Nanobody changes against a phage PhiH1 repressor homolog

The target is the homolog to phage PhiH1 repressor protein from Halobacterium salinarum.

Target sequence: MVREHSAWLRALDERLLEHLHEAGESNPMLMAEHPRFEEVGISSGQIRERCLQLADAGLAGMTGKGWFDVTTWGQQYLDVKVDSRHQPRRVL

Starting nanobody, numbered sequentially: QVQLQESGGGLVQPGGSLRLSCAASGSPVSTFVTGWYRQPPGKQREWVATIYRKGITIYADSVKGRFAISRDNAKNTVYLQMNDLKPEDTAVYYCNAYRFGRDSWGQGTQVTVSS

Backbone model:
Amino acid sequence: MVREHSAWLRALDERLLEHLHEAGESNPMLMAEHPRFEEVGISSGQIRERCLQLADAGLAGMTGKGWFDVTTWGQQYLDVKVDSRHQPRRVL
Amino acid sequence: QVQLQESGGGLVQPGGSLRLSCAASGSPVSTFVTGWYRQPPGKQREWVATIYRKGITIYADSVKGRFAISRDNAKNTVYLQMNDLKPEDTAVYYCNAYRFGRDSWGQGTQVTVSS
């Protein structure tokens, strides 16, 4: 049974990948302090949950205990999304 | 694998400024996520500011608008410019560098803000 994502949660996933691409590896507590996430009130716990899901999907990778970076697949996901011929990672 | 040495601390009056330096050796500082932490008297160490490998910066609410973190790759050094200092900024300030699951810490530099 796959947990359904809201449209807002999918936007969060893309914002997380964009942040990791722009900033480099990070952790959920630091990301929660970044204005991009602080302004929407998302908790570090929610960010952690999404980062773990992105890692399970291969779009992010754990680089240390509780740290994440974007993978090559995550970069390709972002590139396809911008091109408007986007295919969800789960098709892979 | 990276060694960190803080400097630039001291005694300063409220409203004053200081610039802390974190000189790195052993590895290029640009390959780490680096940050400043501080330990006020009798309190636990708290996060102050971070500069990501790619240069994006973030700050604790208590220092936003007053402190600025920066990095000079040619000097292999990270800085913390502290302006409009307040008594509550009194602490030992520590530099941290994180890479691949490991933290490295400097020895700390004392900042005292007192009238």

All structures and binding effects here, however plausible, are computed and have not been measured.

1. Q: Y98, in the binder's CDR3, rests against the target's strand residue W67. How does Y98G alter the predicted interaction? A: It is diminished, and the start remains the working design. The candidate has no reliable placement, probably because glycine leaves the tryptophan without an aromatic partner.

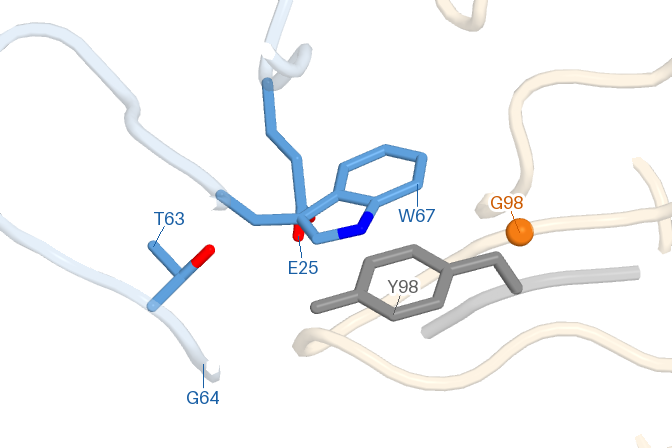
Y98G near target E25 and W67, with the old side chain gray, the new one orange and target residues blue. Only one of the repeated predictions is pictured each time, with dashes for its possible hydrogen bonds; the text counts only contacts that most of the models share.

2. Q: In CDR2, Y52 contacts target A23 and S26, hydrogen-bonding to the latter; in CDR3, G101 grazes target T63 and G64. Is the Y52F, G101A candidate predicted to bind more tightly or loosely? A: Neither; it roughly matches the working design and is not kept. F52 loses the hydrogen bond but adds target H19 and L30, while A101 stays marginal. The extra packing may offset the lost bond.

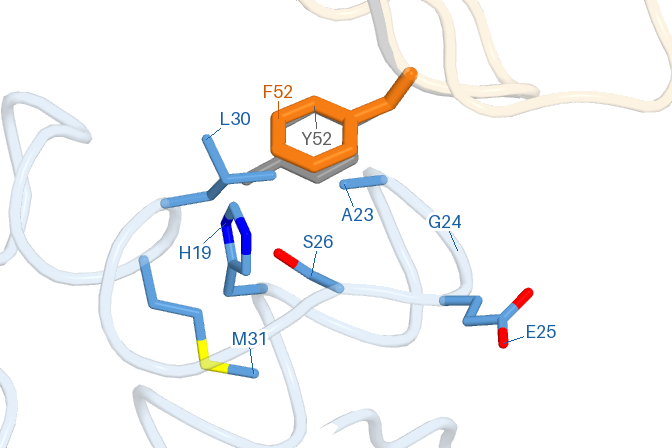
Y52F with target H19, A23, S26 and L30.

3. Q: In CDR2, R53 forms salt bridges with target E25 and D69, and I56 leans on target E22 and A23. With R53N and I56V, would predicted binding be poorer? A: No, better, and both changes enter the working design. N53 only brushes target residues 23 to 25, and V56 keeps just A23. These reduced contacts do not explain the gain.

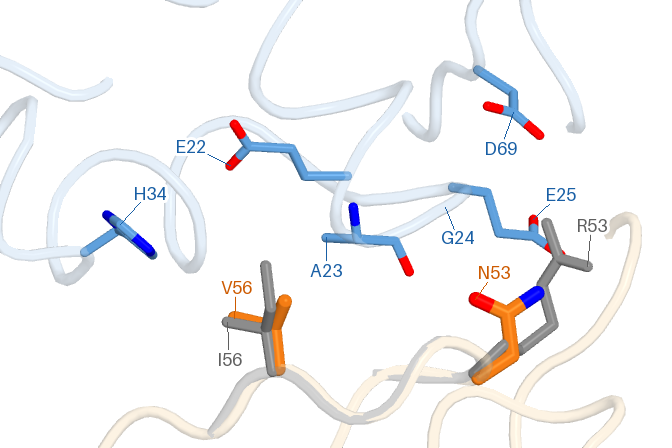
R53N and I56V with target E22, A23, E25 and D69.

4. Q: The binder's V56 sits against A23, in a target helix. Does V56I sort as stronger, weaker or unchanged in predicted binding? A: Much weaker, with no dependable pose, so valine stays. Alongside N53, the smaller side chain seems to matter. Isoleucine did fit in the starting design, so crowding alone is an incomplete explanation.

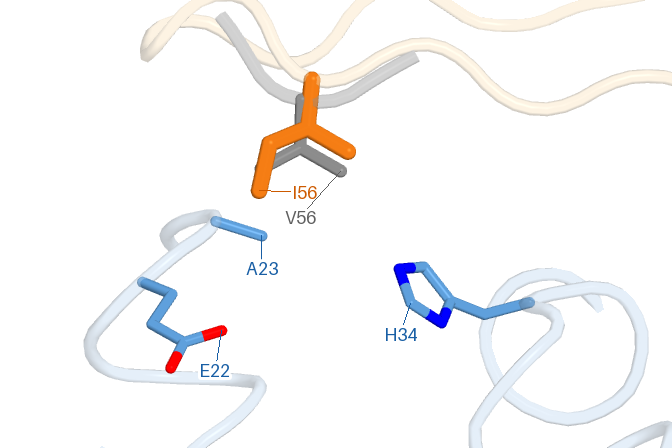
V56I with target E22, A23 and H34.

5. Q: Binder Y52 now touches target H19, A23 and S26, retaining its hydrogen bond, and G101 bonds backbone to backbone with target T63. What do Y52I and G101R do to the complex's predicted strength? A: They weaken it greatly and are dropped. The binder's position becomes uncertain. Isoleucine may be a poor substitute for a flat ring, or arginine may disturb the backbone pairing.

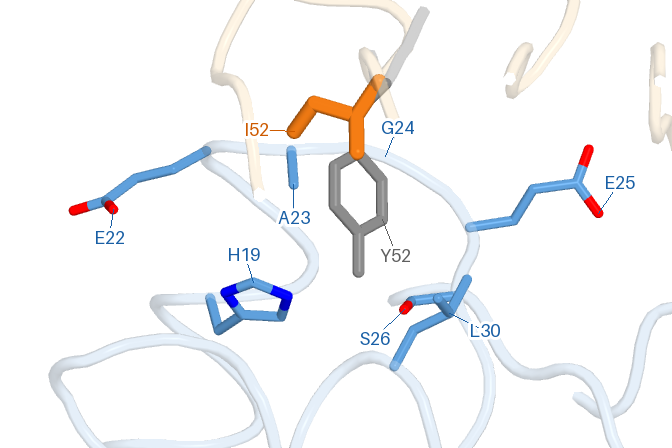
Y52I, overlaid on the earlier pose, with target H19, A23 and S26.

6. Q: In the working design, Y98 lies against both E25 and W67 of the target. How does Y98G alter the predicted interaction here? A: It is sharply diminished, and tyrosine stays. No convincing complex emerges, likely because glycine gives up packing on both a target loop and a strand.

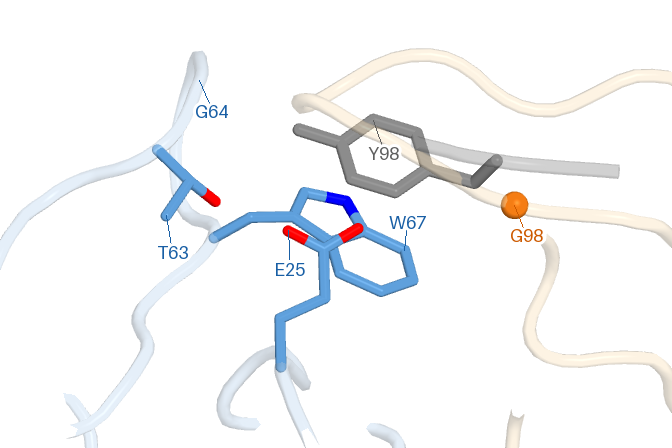
Y98G with target E25, T63, G64 and W67.

7. Q: V33, in CDR1, contacts target E25 and W67. F100, in CDR3, touches target E25 and T63 and hydrogen-bonds to E25 through its backbone. Is the V33D, F100Y candidate predicted to be tighter or looser? A: Far looser, without a settled pose, and it is discarded. Aspartate would put a negative charge beside the target's glutamate, a plausible cause, though this pair alone cannot establish it.

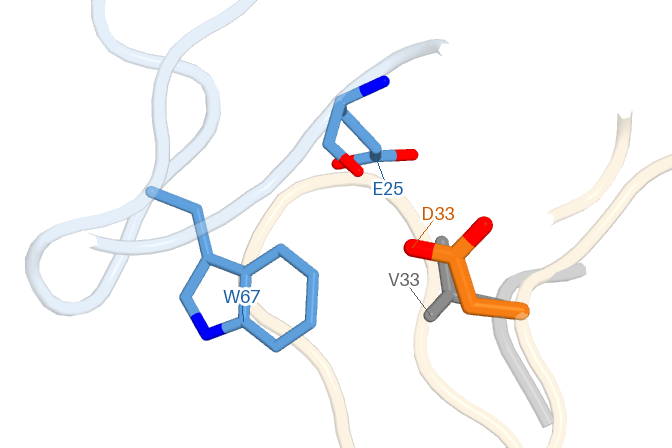
V33D, overlaid on the earlier pose, with target E25 and W67.

8. Q: Binder Y52 meets target H19, A23 and S26. Nearby K54 lies along target residues 22 to 24 and hydrogen-bonds to the backbones of H21 and A23. Would Y52L with K54R make a poorer binder in the prediction? A: Yes, much poorer, and neither is kept. The candidate cannot be placed reliably. Leucine lacks the ring and hydroxyl, and arginine's broader tip may not fit where lysine does.

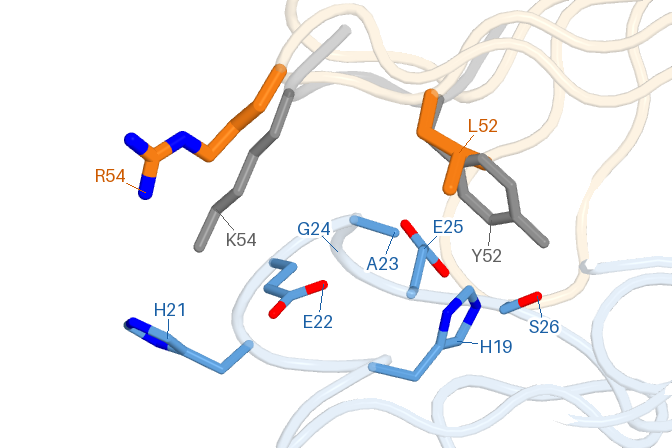
Y52L and K54R, overlaid on the earlier pose, with target H21, E22, A23 and S26.

9. Q: Binder Y98 contacts target E25 and W67, and G101 pairs with the backbone of target T63. Is Y98M with G101L expected to be stronger, weaker or unchanged? A: Much weaker, so the working design stands. The pose is unresolved. Flexible methionine may not replace a rigid ring, and leucine may crowd the target's strand.

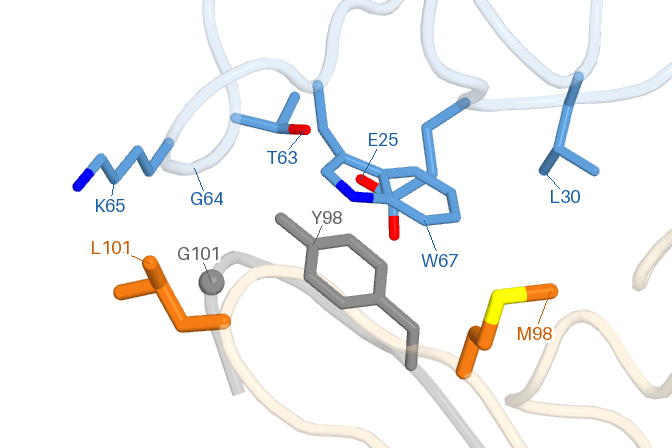
Y98M and G101L with target E25, T63, G64 and W67.

10. Q: Next to Y98, which rests on target E25 and W67, the binder's R99 only skims E25. What do Y98G and R99S do to predicted binding? A: They weaken it severely and are set aside. No trustworthy pose remains. Y98G alone did the same, so the effect of serine cannot be read.

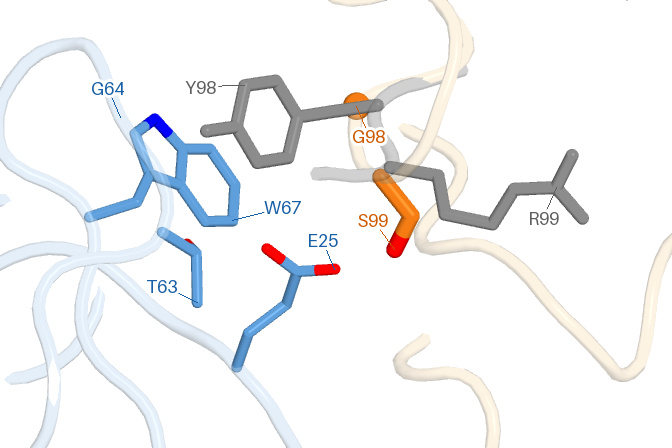
Y98G and R99S, overlaid on the earlier pose, with target E25 and W67.

11. Q: Binder Y98 sits on target E25 and W67, whereas D103, also in CDR3, has no lasting target contact. How do Y98R and D103Y alter the predicted interaction? A: It is greatly diminished, and both are dropped. The binder finds no definite position. Arginine could in principle pair with glutamate or stack on tryptophan, but losing Y98 remains the likelier cause.

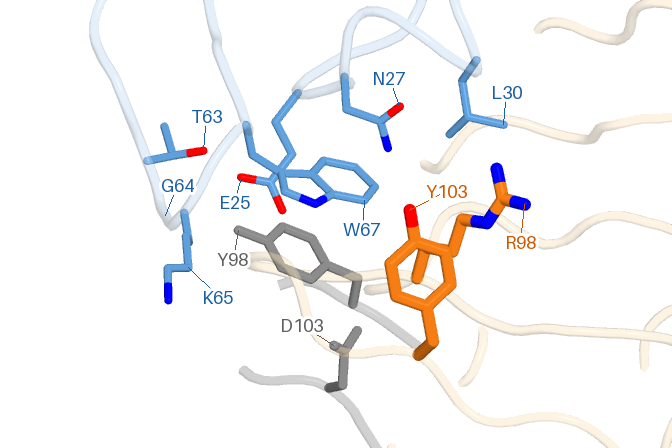
Y98R and D103Y with target E25, K65 and W67.

12. Q: Y98F removes only the hydroxyl from the binder's ring against target E25 and W67. Is predicted binding tighter or looser? A: Far looser, with no assured pose, so tyrosine stays. A ring alone is apparently insufficient. The hydroxyl seems important, although no hydrogen bond is seen that would explain why.

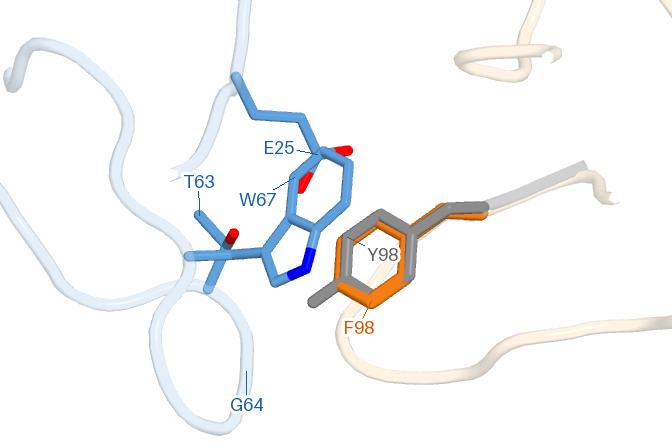
Y98F with target E25 and W67.

13. Q: Binder V33 touches target E25 and W67, while N53 lightly meets target A23, G24 and E25. With V33S and N53L, would predicted binding be poorer? A: Yes, by a wide margin, and neither is retained. The modelled arrangement is unreliable. Serine may offer W67 too little nonpolar surface, or leucine may sit badly by the polar loop.

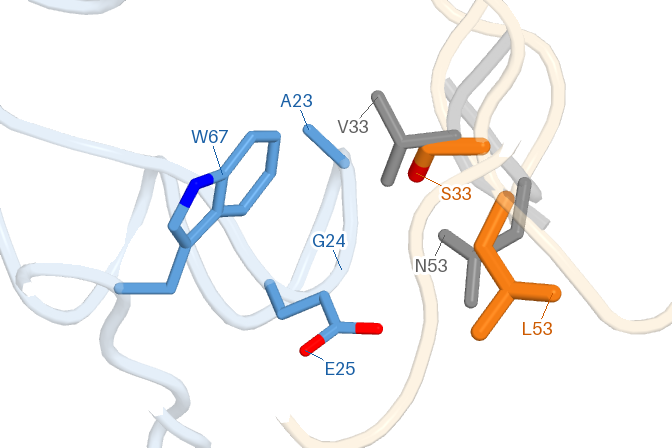
V33S and N53L with target A23, G24, E25 and W67.

14. Q: Binder F100 rests on target E25 and T63, with a backbone hydrogen bond to E25. Does F100Y sort as stronger, weaker or unchanged in the prediction? A: Stronger, and it joins the working design. Y100 makes the same contacts, so they do not explain the gain, though a hydroxyl may suit these polar surroundings. This also points to V33D as the damaging change in candidate 7.

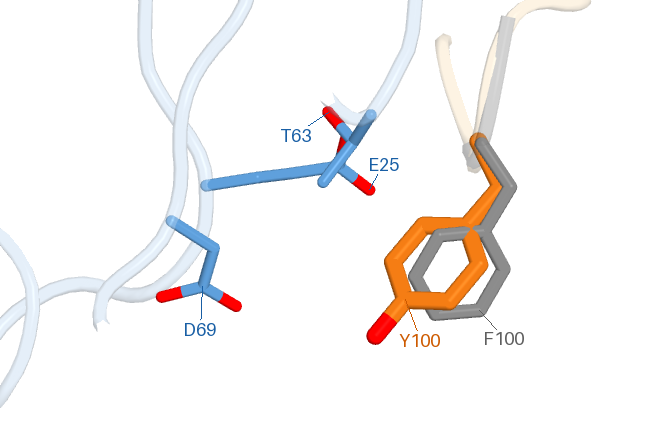
F100Y with target E25, T63 and D69.

15. Q: Y59, in CDR2, just reaches target E33, and R99, in CDR3, just reaches target E25. What do Y59R and R99K do to the complex's predicted strength? A: They strengthen it, and both are carried forward. R59 has no consistent contact and K99 remains peripheral. Added positive charge might suit this acidic surface, but neither change can be credited alone.

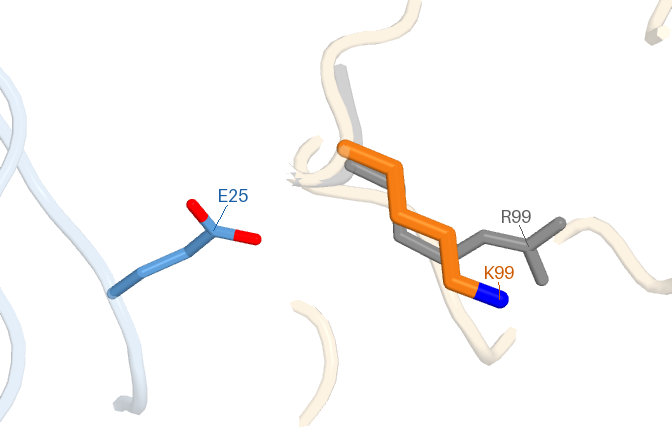
R99K with target E25.

16. Q: Binder Y98 still lies against target E25 and W67. How does Y98Q alter the predicted interaction? A: It is heavily diminished, and the working design stands. No firm pose is found. Glutamine offers polarity without a ring, the reverse of phenylalanine, suggesting that this site needs both.

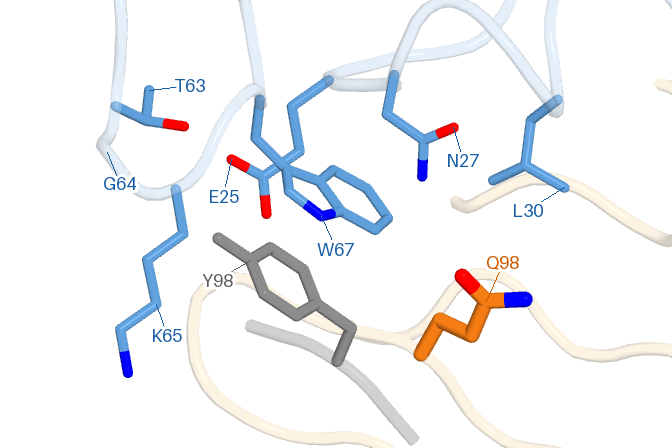
Y98Q with target E25, N27 and W67.

17. Q: Binder V33 contacts target E25 and W67, and I58, in CDR2, lies across target L30, E33 and H34. Is the V33M, I58S candidate predicted to be tighter or looser? A: Much looser, with an uncertain placement, and it is dropped. Methionine may be too long for valine's space, or serine too small and polar to cover L30.

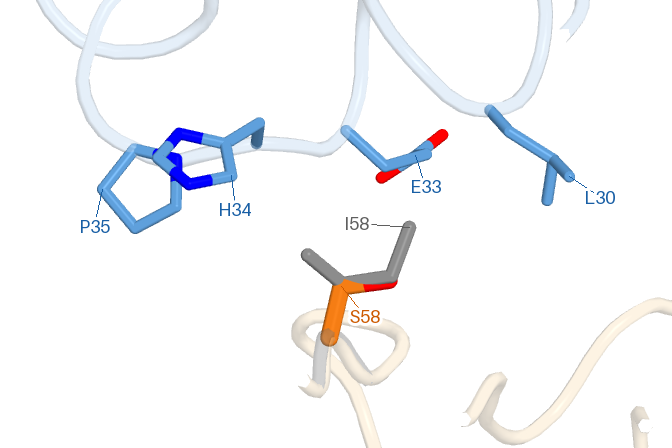
I58S, overlaid on the earlier pose, with target L30, E33 and H34.

18. Q: Binder I58 covers target L30, E33 and H34, and Y98 covers target E25 and W67. With I58N and Y98Q, would predicted binding be poorer? A: Yes, far poorer, and neither is kept. Again there is no reliable pose. Y98Q suffices for such a loss, so the cost of a polar residue at 58 stays unknown.

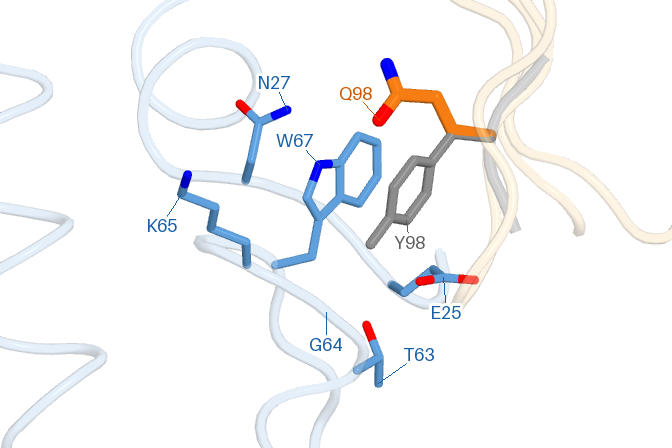
Y98Q, overlaid on the earlier pose, with target E25 and W67.

The best design is candidate 15, carrying R53N, I56V, Y59R, R99K and F100Y. It is predicted to bind far better than the start, with moderate confidence in its interface.

Final sequence: QVQLQESGGGLVQPGGSLRLSCAASGSPVSTFVTGWYRQPPGKQREWVATIYNKGVTIRADSVKGRFAISRDNAKNTVYLQMNDLKPEDTAVYYCNAYKYGRDSWGQGTQVTVSS

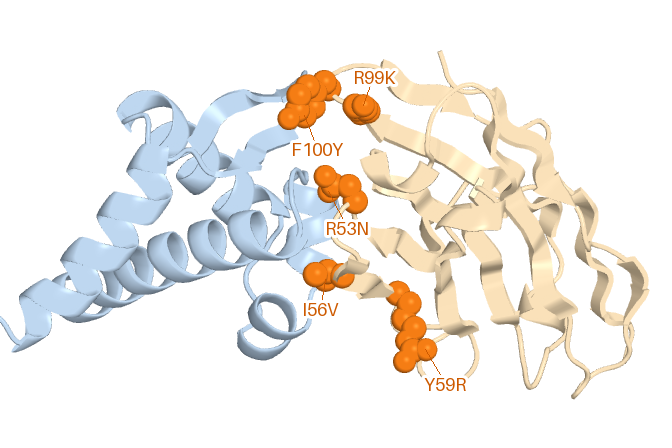
The final complex, with the target pale blue, the binder pale orange and the changed side chains as orange spheres.

Against this target, the predictions most clearly favor tyrosine at binder position 98, on target E25 and W67; even phenylalanine fares badly. They favor small, nonpolar V33 beside it, and tyrosine over phenylalanine at 100. Position 101 pairs with the target's T63 backbone and seems best kept small.

In CDR2, they favor an aromatic ring at 52, lysine at 54 against the backbone of target H21 and A23, and valine at 56 alongside N53. Binder W47, T50 and I58 cover target L30, and K64 forms a salt bridge with target E38, though only I58 among these was varied. R59 and K99 are favored as a pair.

The predictions argue against replacing Y98, restoring isoleucine at 56 alongside N53, or putting an acid at 33. Aliphatic residues at 52, bulky ones at 101 and polar ones at 58 also look risky, but each was tried only with another change.